# Designing a minibinder for a bacterial anti-anti-sigma factor

Target, a bacterial anti-anti-sigma factor: MGVPLIEHDRYLLVPIQSRLTDTELSELRAALLRWVREQHPRGVMIDVTLLDVLDAYAVRTLSDVGHWARLGGAPTVVVGIRSEVAQAMDRFGLAFEEVATAPNWAEGLRVLAESA

Starting binder, 93 residues: SRKYIRKGFKLLRRQLRDIEKTKKQIENVDKGDEEKLKKLKERYRMLLSIFAFDHDYLKDAVERLKKAEGDEEVEEWFEELEELEEIYLGFVN

Predicted structure:
Amino acid sequence: MGVPLIEHDRYLLVPIQSRLTDTELSELRAALLRWVREQHPRGVMIDVTLLDVLDAYAVRTLSDVGHWARLGGAPTVVVGIRSEVAQAMDRFGLAFEEVATAPNWAEGLRVLAESA
Amino acid sequence: SRKYIRKGFKLLRRQLRDIEKTKKQIENVDKGDEEKLKKLKERYRMLLSIFAFDHDYLKDAVERLKKAEGDEEVEEWFEELEELEEIYLGFVN
């Protein structure tokens, strides 16, 4: 799996740099949640700025990450959803559940800091 | 908290339904369509792996809560974890 898991200021940063297959996404999911259980980060930031599409499986998988990470004590935010990606999600009835969204890293960090 | 544990059980039950649906798709696929069969089997293995991971993750959370404040609801959750695992094992060859 090639998605880096980066710790910064006790936050777990997950920059998704290219579209992942369903298998790669599930592997990322497991690695991320294992990190949360073992390291207890202050929060998780998933950066999708470089993705031009978020399909139903990706949205469901990241939403599930938000739920399981929250159970492990770590709020999660997804940042960098491009406006055209957000518009496509609306057309297909896709919405993130159990995970916050923010337009960029700065706003994402504020969301995580306020989720105590 | 107890809210997040209850949601976890809902997610595990959904995952078992997805596993069952995929198993039925494998059983119903045209045997000559080897590419579709291969993709369905890959999805099936992936779904089984996700359930195993999430079940263990939820079990750890219930165990931690039991140590802090065990009660009848916690014991019911352990029973449900076992029931869901038995269903899961029925899908594993």

The site lay mainly on two helical stretches of the target, one from D22 to R37 and the other from Y57 to G72. It offered nonpolar surface at A30, L33, W68 and L71, among charged residues such as R29, R37, R60, D64 and R70. The binder faced it with helices 1 and 2.

Binding was never measured; all structures and outcomes here were computed. Each round was compared with the parent, the best design up to that point.

## Round 1: R to V at position 14

R to V at position 14, in helix 1, was predicted to be tolerated. The arginine had formed a salt bridge with target D64 while lying against the like-charged target R60. Valine made no steady contact, so an attraction and a repulsion may have vanished together. The parent was kept.

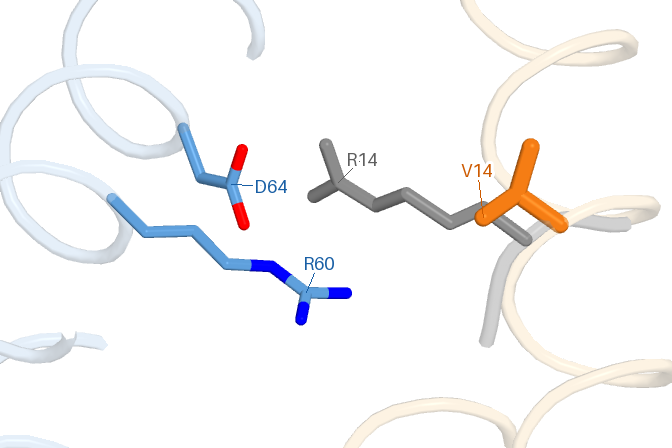
R to V at position 14 near target R60 and D64, with the old side chain gray, the new one orange and target residues blue. Dashes in these pictures mark polar contacts in a single prediction; the text goes by what most predictions agree on, which may be fewer bonds.

## Round 2: Y to D at position 4, D to M at 56, A to G at 61

With these three mutations, the modelled interaction got much weaker. In helix 1, Y4 had rested on target R70 and L71 and hydrogen-bonded to R70. Aspartate exchanged this for a salt bridge to R70 and a backbone hydrogen bond to target H67. In helix 2, M56 leaned on target R37 without the former salt bridge, and G61 lost alanine's contact with target L71.

New hydrogen bonds from binder Y57 and R64 to the target backbone did not compensate. Lost cover over L71 was one plausible cause, and the variant was dropped.

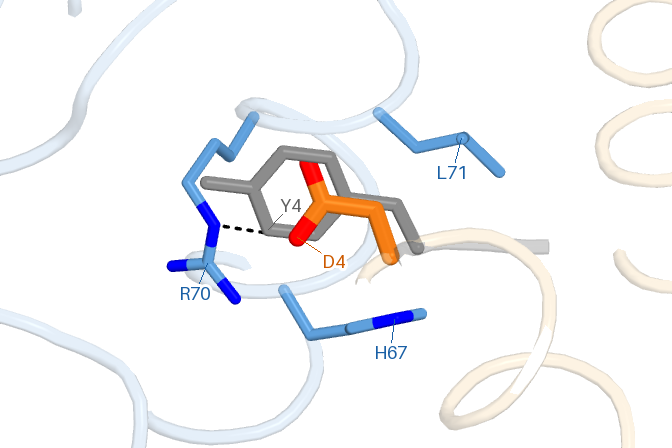
Y to D at position 4, with target H67, R70 and L71.

## Round 3: R to G at position 64

R to G at position 64, in helix 2, left the modelled interaction about the same. The arginine had only grazed target L71, so there was probably little to lose. Glycine made no steady contact, and binder R14 stopped resting on target R60. The parent stayed.

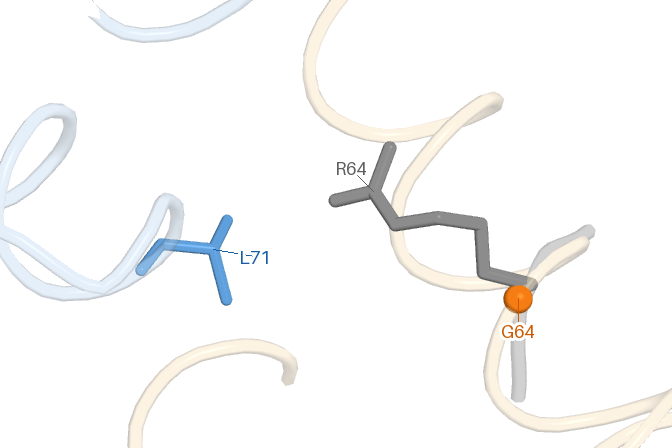
R to G at position 64, beside target L71.

## Round 4: Y to F at position 57, A to V at 61, K to E at 67

This helix 2 combination was predicted to be tolerated. Binder F57 kept tyrosine's contacts with target R37 and W68 but traded L33 for L71 and G72. V61 met target L71 as alanine had, and binder position 67 had no steady partner with either charge.

Binder Y4 lost its hydrogen bond to target R70, and binder R14 its salt bridge to target D64. Preserving an aromatic ring at 57 may have sustained the interface. None of the mutations was carried forward.

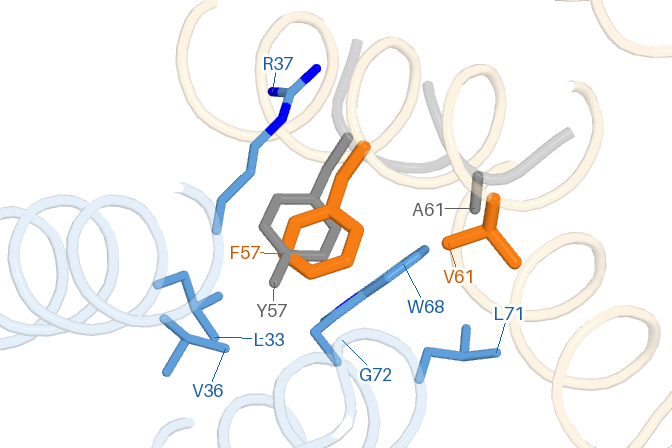
Y to F at position 57 and A to V at 61, with target L33, V36, R37, W68, L71 and G72.

## Round 5: R to N at position 14

The modelled interaction hardly changed with R to N at position 14. Like valine, asparagine gave up the contacts with target R60 and D64. Since a polar and a nonpolar replacement fared alike, the arginine appeared to offer little net benefit. It remained in the parent.

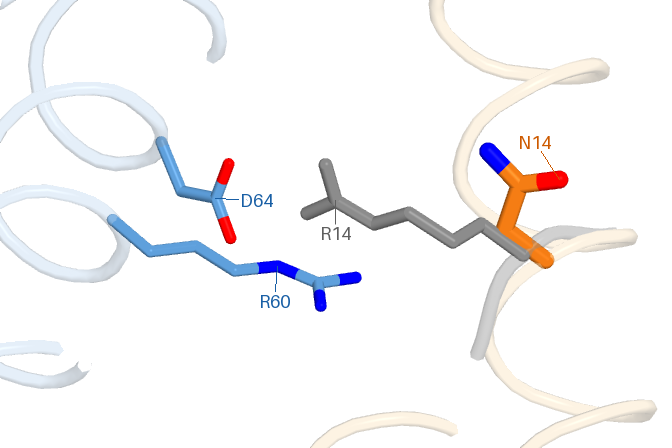
R to N at position 14, near target R60 and D64.

## Round 6: L to Q at position 11, M to P at 46, F to D at 53

Together these were predicted to be damaging. In helix 1, L11 had lain against target H67 and W68. Glutamine stayed on W68 and hydrogen-bonded to it and to target D64, but left H67.

In helix 2, M46 had covered target S26 and Y57, and F53 had covered target A30, L33 and R34. Neither replacement held a steady contact, and binder R14 also lost its partners. The new hydrogen bonds probably could not repay so much lost packing, and proline may have strained the helix. The set was discarded.

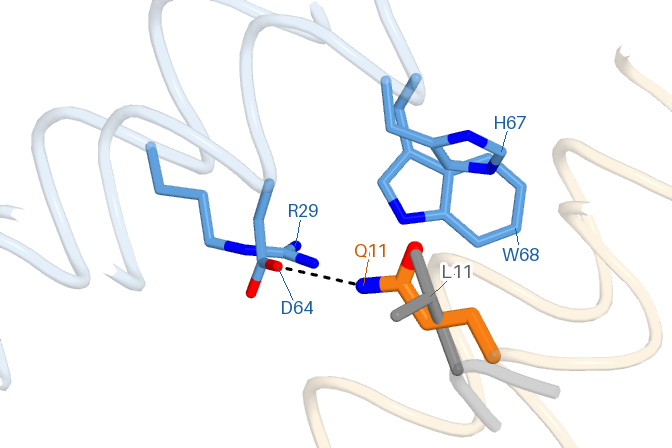
L to Q at position 11, with target R29, D64, H67 and W68.

## Round 7: L to Y at position 11, Q to M at 15, D to M at 54

The prediction for this trio was severely damaging. No reliable bound arrangement emerged, so only the old contacts could be read. Q15, in helix 1, had merely brushed target R29, whereas D54, in helix 2, had formed a salt bridge with it and a hydrogen bond with target W68. Methionine could replace neither bond, and tyrosine at 11 may have crowded W68. The parent was retained.

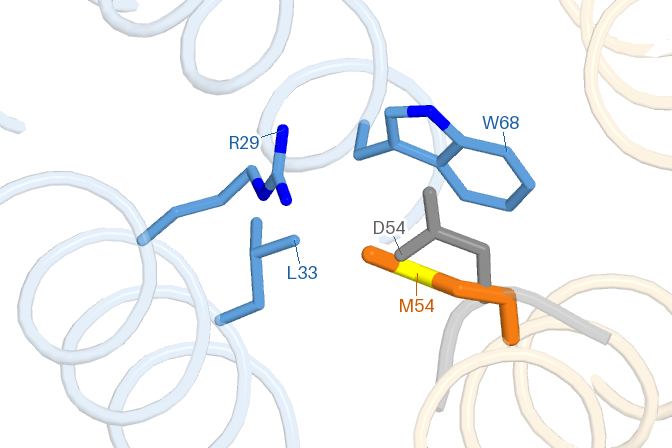
D to M at position 54, with target R29, L33 and W68.

## Round 8: Q to K at position 15, M to K at 46, L to K at 58

Introducing these lysines made the modelled interaction far weaker, and the binder could not be placed with confidence. In the parent, Q15 sat near target R29, M46 lay on target S26 and Y57, and L58, in helix 2, lay on target W68. Adding positive charge near an arginine while removing nonpolar contacts was a likely cause. The lysines were not kept.

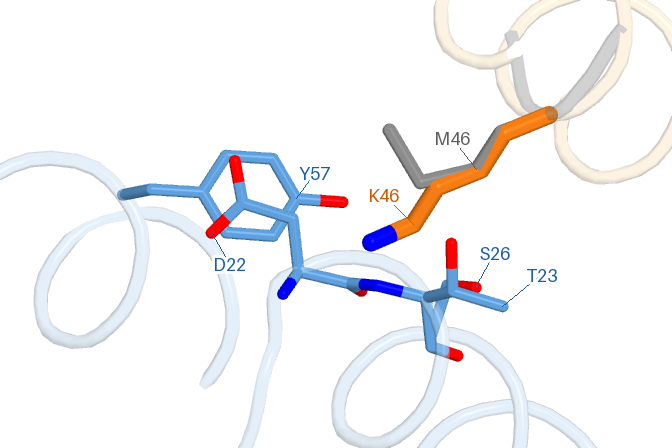
M to K at position 46, laid onto the parent's pose, with target D22, T23, S26 and Y57.

## Round 9: Y to N at position 4, K to A at 7, Y to D at 57

These mutations were predicted to be highly damaging, and no trustworthy complex resulted. They removed the Y4 ring from target R70 and L71, and the binder's Y57 ring from target L33, R37 and W68. K7, in helix 1, had touched target H67 and paired with target E98. The shorter replacements presumably left much of this surface uncovered, and the parent stood.

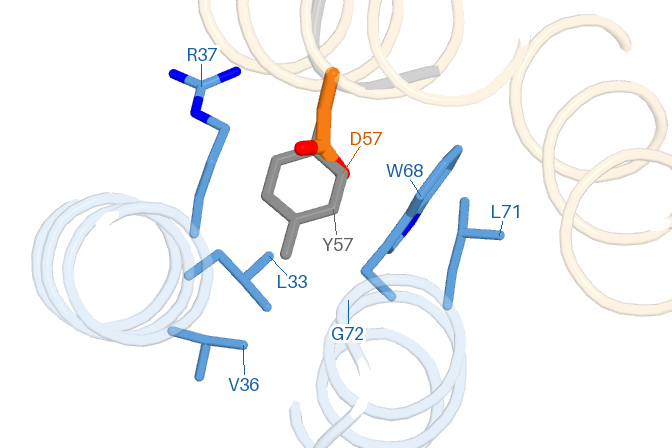
Y to D at position 57, laid onto the parent's pose, with target L33, V36, R37, W68, L71 and G72.

## Round 10: K to R at position 7, M to N at 46, D to W at 54

Here the modelled interaction got much weaker, with no dependable placement of the binder. Arginine preserved the charge at 7, but asparagine shortened the side chain that had covered target S26 and Y57. Tryptophan put a bulky, uncharged ring where D54 had bonded to target R29 and W68. Either helix 2 change could have been responsible, and the variant was set aside.

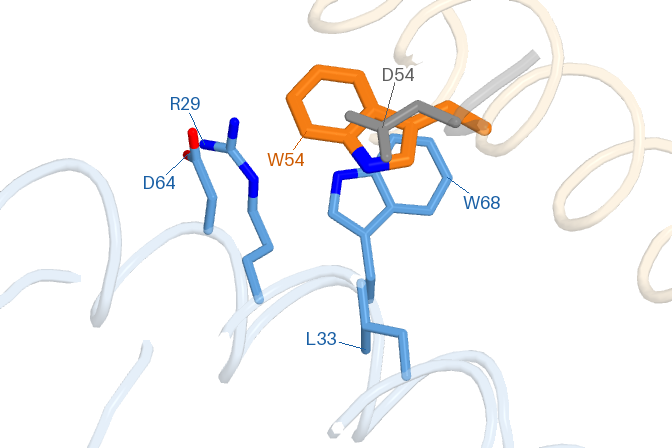
D to W at position 54, with target R29, L33, D64 and W68.

## Round 11: Y to L at position 4

On its own, Y to L at position 4 was predicted to be advantageous. Leucine kept the packing against target R70 and L71, extended it to H67, and made a backbone hydrogen bond to H67. Tyrosine's hydrogen bond to R70 disappeared, as did the salt bridge from binder K7 to target E98. A closer nonpolar fit apparently outweighed those losses, and this design became the parent.

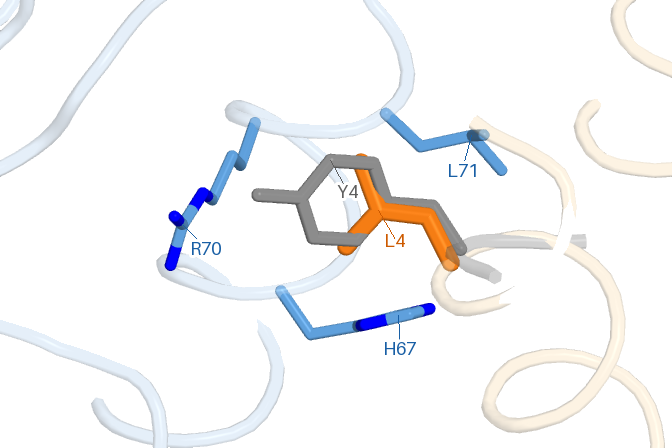
Y to L at position 4, with target H67, R70 and L71.

## Round 12: L to S at position 4

L to S at position 4 made the modelled interaction far weaker. Serine only skimmed target H67 and L71, and binder Y57 lost a hydrogen bond to the backbone of target W68. The small side chain was probably unable to fill the space leucine had occupied. L4 was retained.

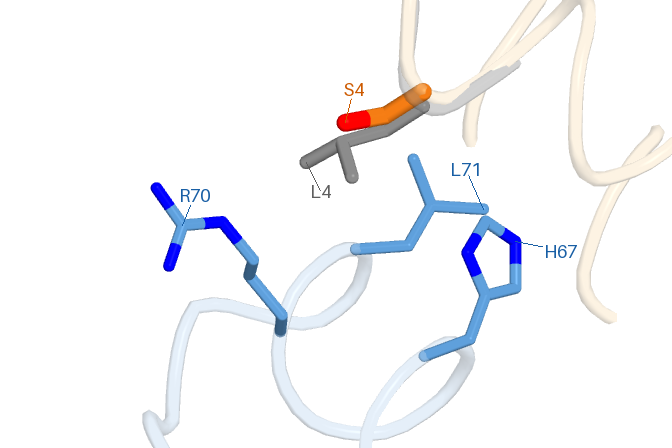
L to S at position 4, with target H67, R70 and L71.

## Round 13: L to D at position 4

L to D at position 4 was predicted to be damaging. Aspartate formed a salt bridge with target R70 but gave up leucine's packing and its backbone hydrogen bond to target H67. The charge pair may have softened the loss relative to serine, yet it seemed a poor substitute for surface contact. Leucine stayed.

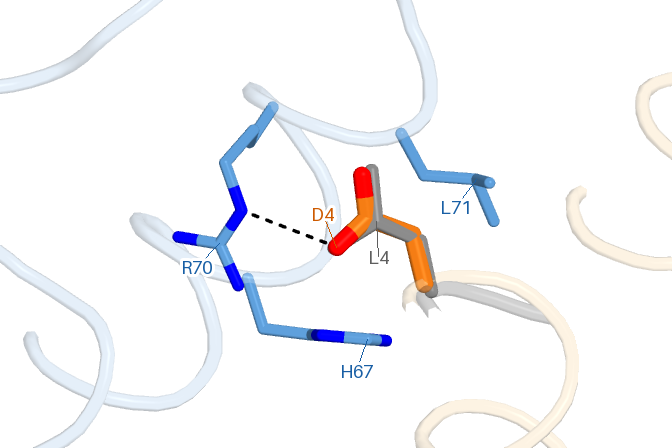
L to D at position 4, with target H67, R70 and L71.

## Round 14: L to H at position 11, D to I at 54, D to Q at 56

A much weaker modelled interaction followed these mutations, and the binder's position was left uncertain. Histidine replaced the leucine on target H67 and W68, while the other changes removed the acidic partners of target R29 and R37. Every variant lacking D54 had fared very poorly, which suggested that it mattered, although it was never mutated alone. The parent was unchanged.

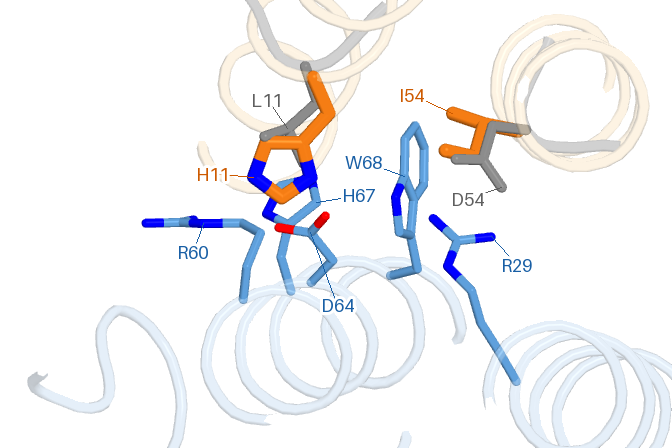
L to H at position 11 and D to I at 54, laid onto the parent's pose, with target R29, R60, D64, H67 and W68.

## Round 15: D to E at position 18

D to E at position 18, in helix 1, was predicted to be tolerated, without a clear gain. D18 had paired with target R60 in the starting design but had no steady contact in this parent. The longer glutamate restored the salt bridge, perhaps to little effect because water competes for exposed charges. It was not adopted.

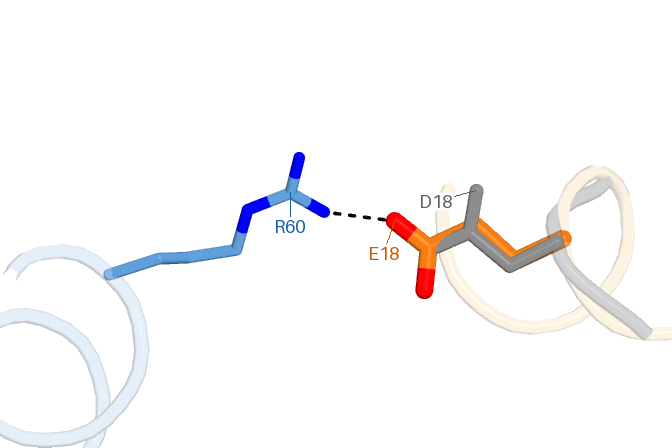
D to E at position 18, beside target R60.

## Round 16: L to I at position 11, E to D at 20, I to V at 50

With this set, the modelled interaction got stronger. I11 kept leucine's contacts with target H67 and W68 and also reached target D64. Position 20, in helix 1, had no steady partner before or after. In helix 2, V50 still grazed target S26 and R29 but no longer target Y57, while binder M46 gained contact with target T23.

Improved packing around 11 or 46 could have explained the gain, but no mutation was isolated. All three entered the new parent.

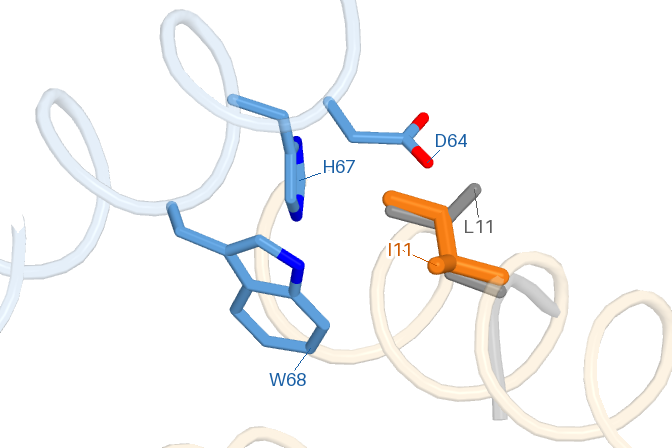
L to I at position 11, with target D64, H67 and W68.

## Round 17: L to R at position 4, I to V at 5, A to L at 61

The prediction was that these would be tolerated. R4 left target L71 and brought a like charge near target R70, yet kept the packing on H67 and R70 and the backbone hydrogen bond to H67. Its long carbon chain may have stood in for leucine as serine and aspartate could not. V5, in helix 1, brushed target L71 as isoleucine had, and L61 maintained alanine's contact there. The parent was kept.

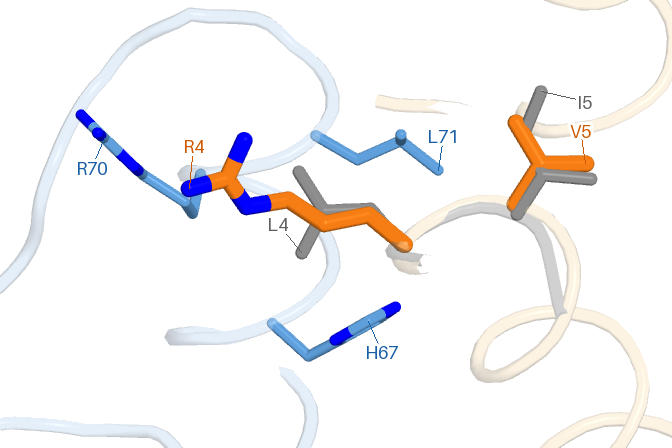
L to R at position 4 and I to V at 5, with target H67, R70 and L71.

## Round 18: I to S at position 11

I to S at position 11 was predicted to be damaging. Serine lost isoleucine's contacts with target D64 and H67 and scarcely reached W68. Binder L4 and G8 also lost their backbone hydrogen bonds to H67, and K7 its packing there. This suggested that the side chain at 11 helped seat the neighboring turns of helix 1, and I11 was retained.

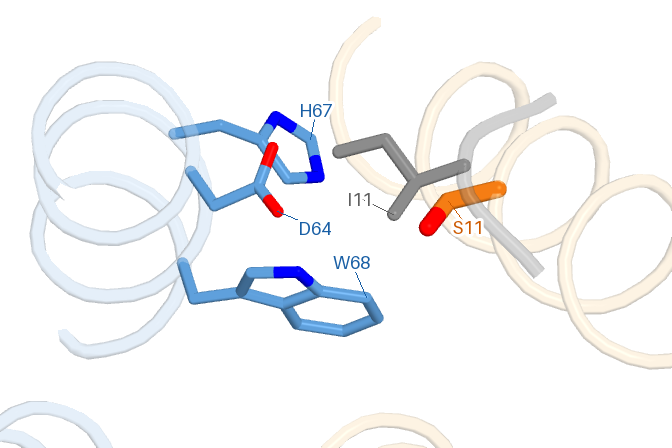
I to S at position 11, with target D64, H67 and W68.

## The resulting design

The best design came from round 16: SRKLIRKGFKILRRQLRDIDKTKKQIENVDKGDEEKLKKLKERYRMLLSVFAFDHDYLKDAVERLKKAEGDEEVEEWFEELEELEEIYLGFVN

It carried Y to L at position 4, L to I at 11, E to D at 20 and I to V at 50. Its modelled interaction was far stronger than the starting design's, and its interface was predicted with confidence.

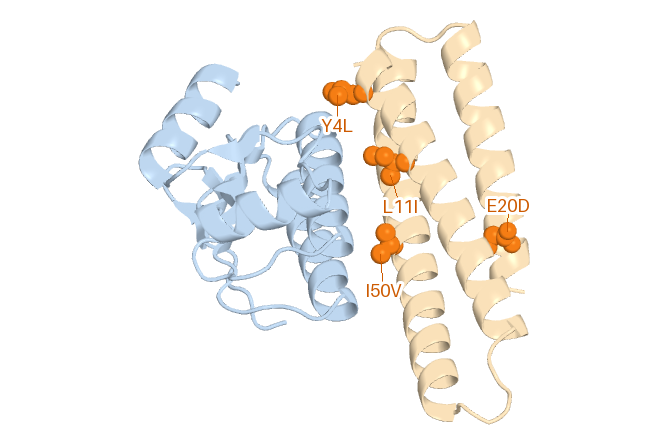
The final complex, with the target pale blue, the binder pale orange and side chains differing from the start as orange spheres.

## What this target wants from a binder

The clearest predicted preferences lay on helix 1. Position 4 favored leucine against target H67, R70 and L71, and position 11 favored a branched nonpolar side chain against target H67 and W68. Between them, the backbone of binder G8 hydrogen-bonded to H67.

On helix 2, the predictions favored keeping M46 near target S26, F53 on target A30 and L33, and an aromatic ring at 57 with L58 against target W68. They also favored acidic residues opposite the target's arginines, especially D54 by R29, along with D56 by R37. This evidence came from combined mutations and was less certain. Binder positions 14, 18 and 64 accepted the changes tried.

The predictions argued against serine at 4 or 11, aspartate at 4, and combinations that replaced nonpolar contacts with charged side chains. New salt bridges alone brought no predicted gain; the favored designs preserved or extended packing around target H67, W68 and L71.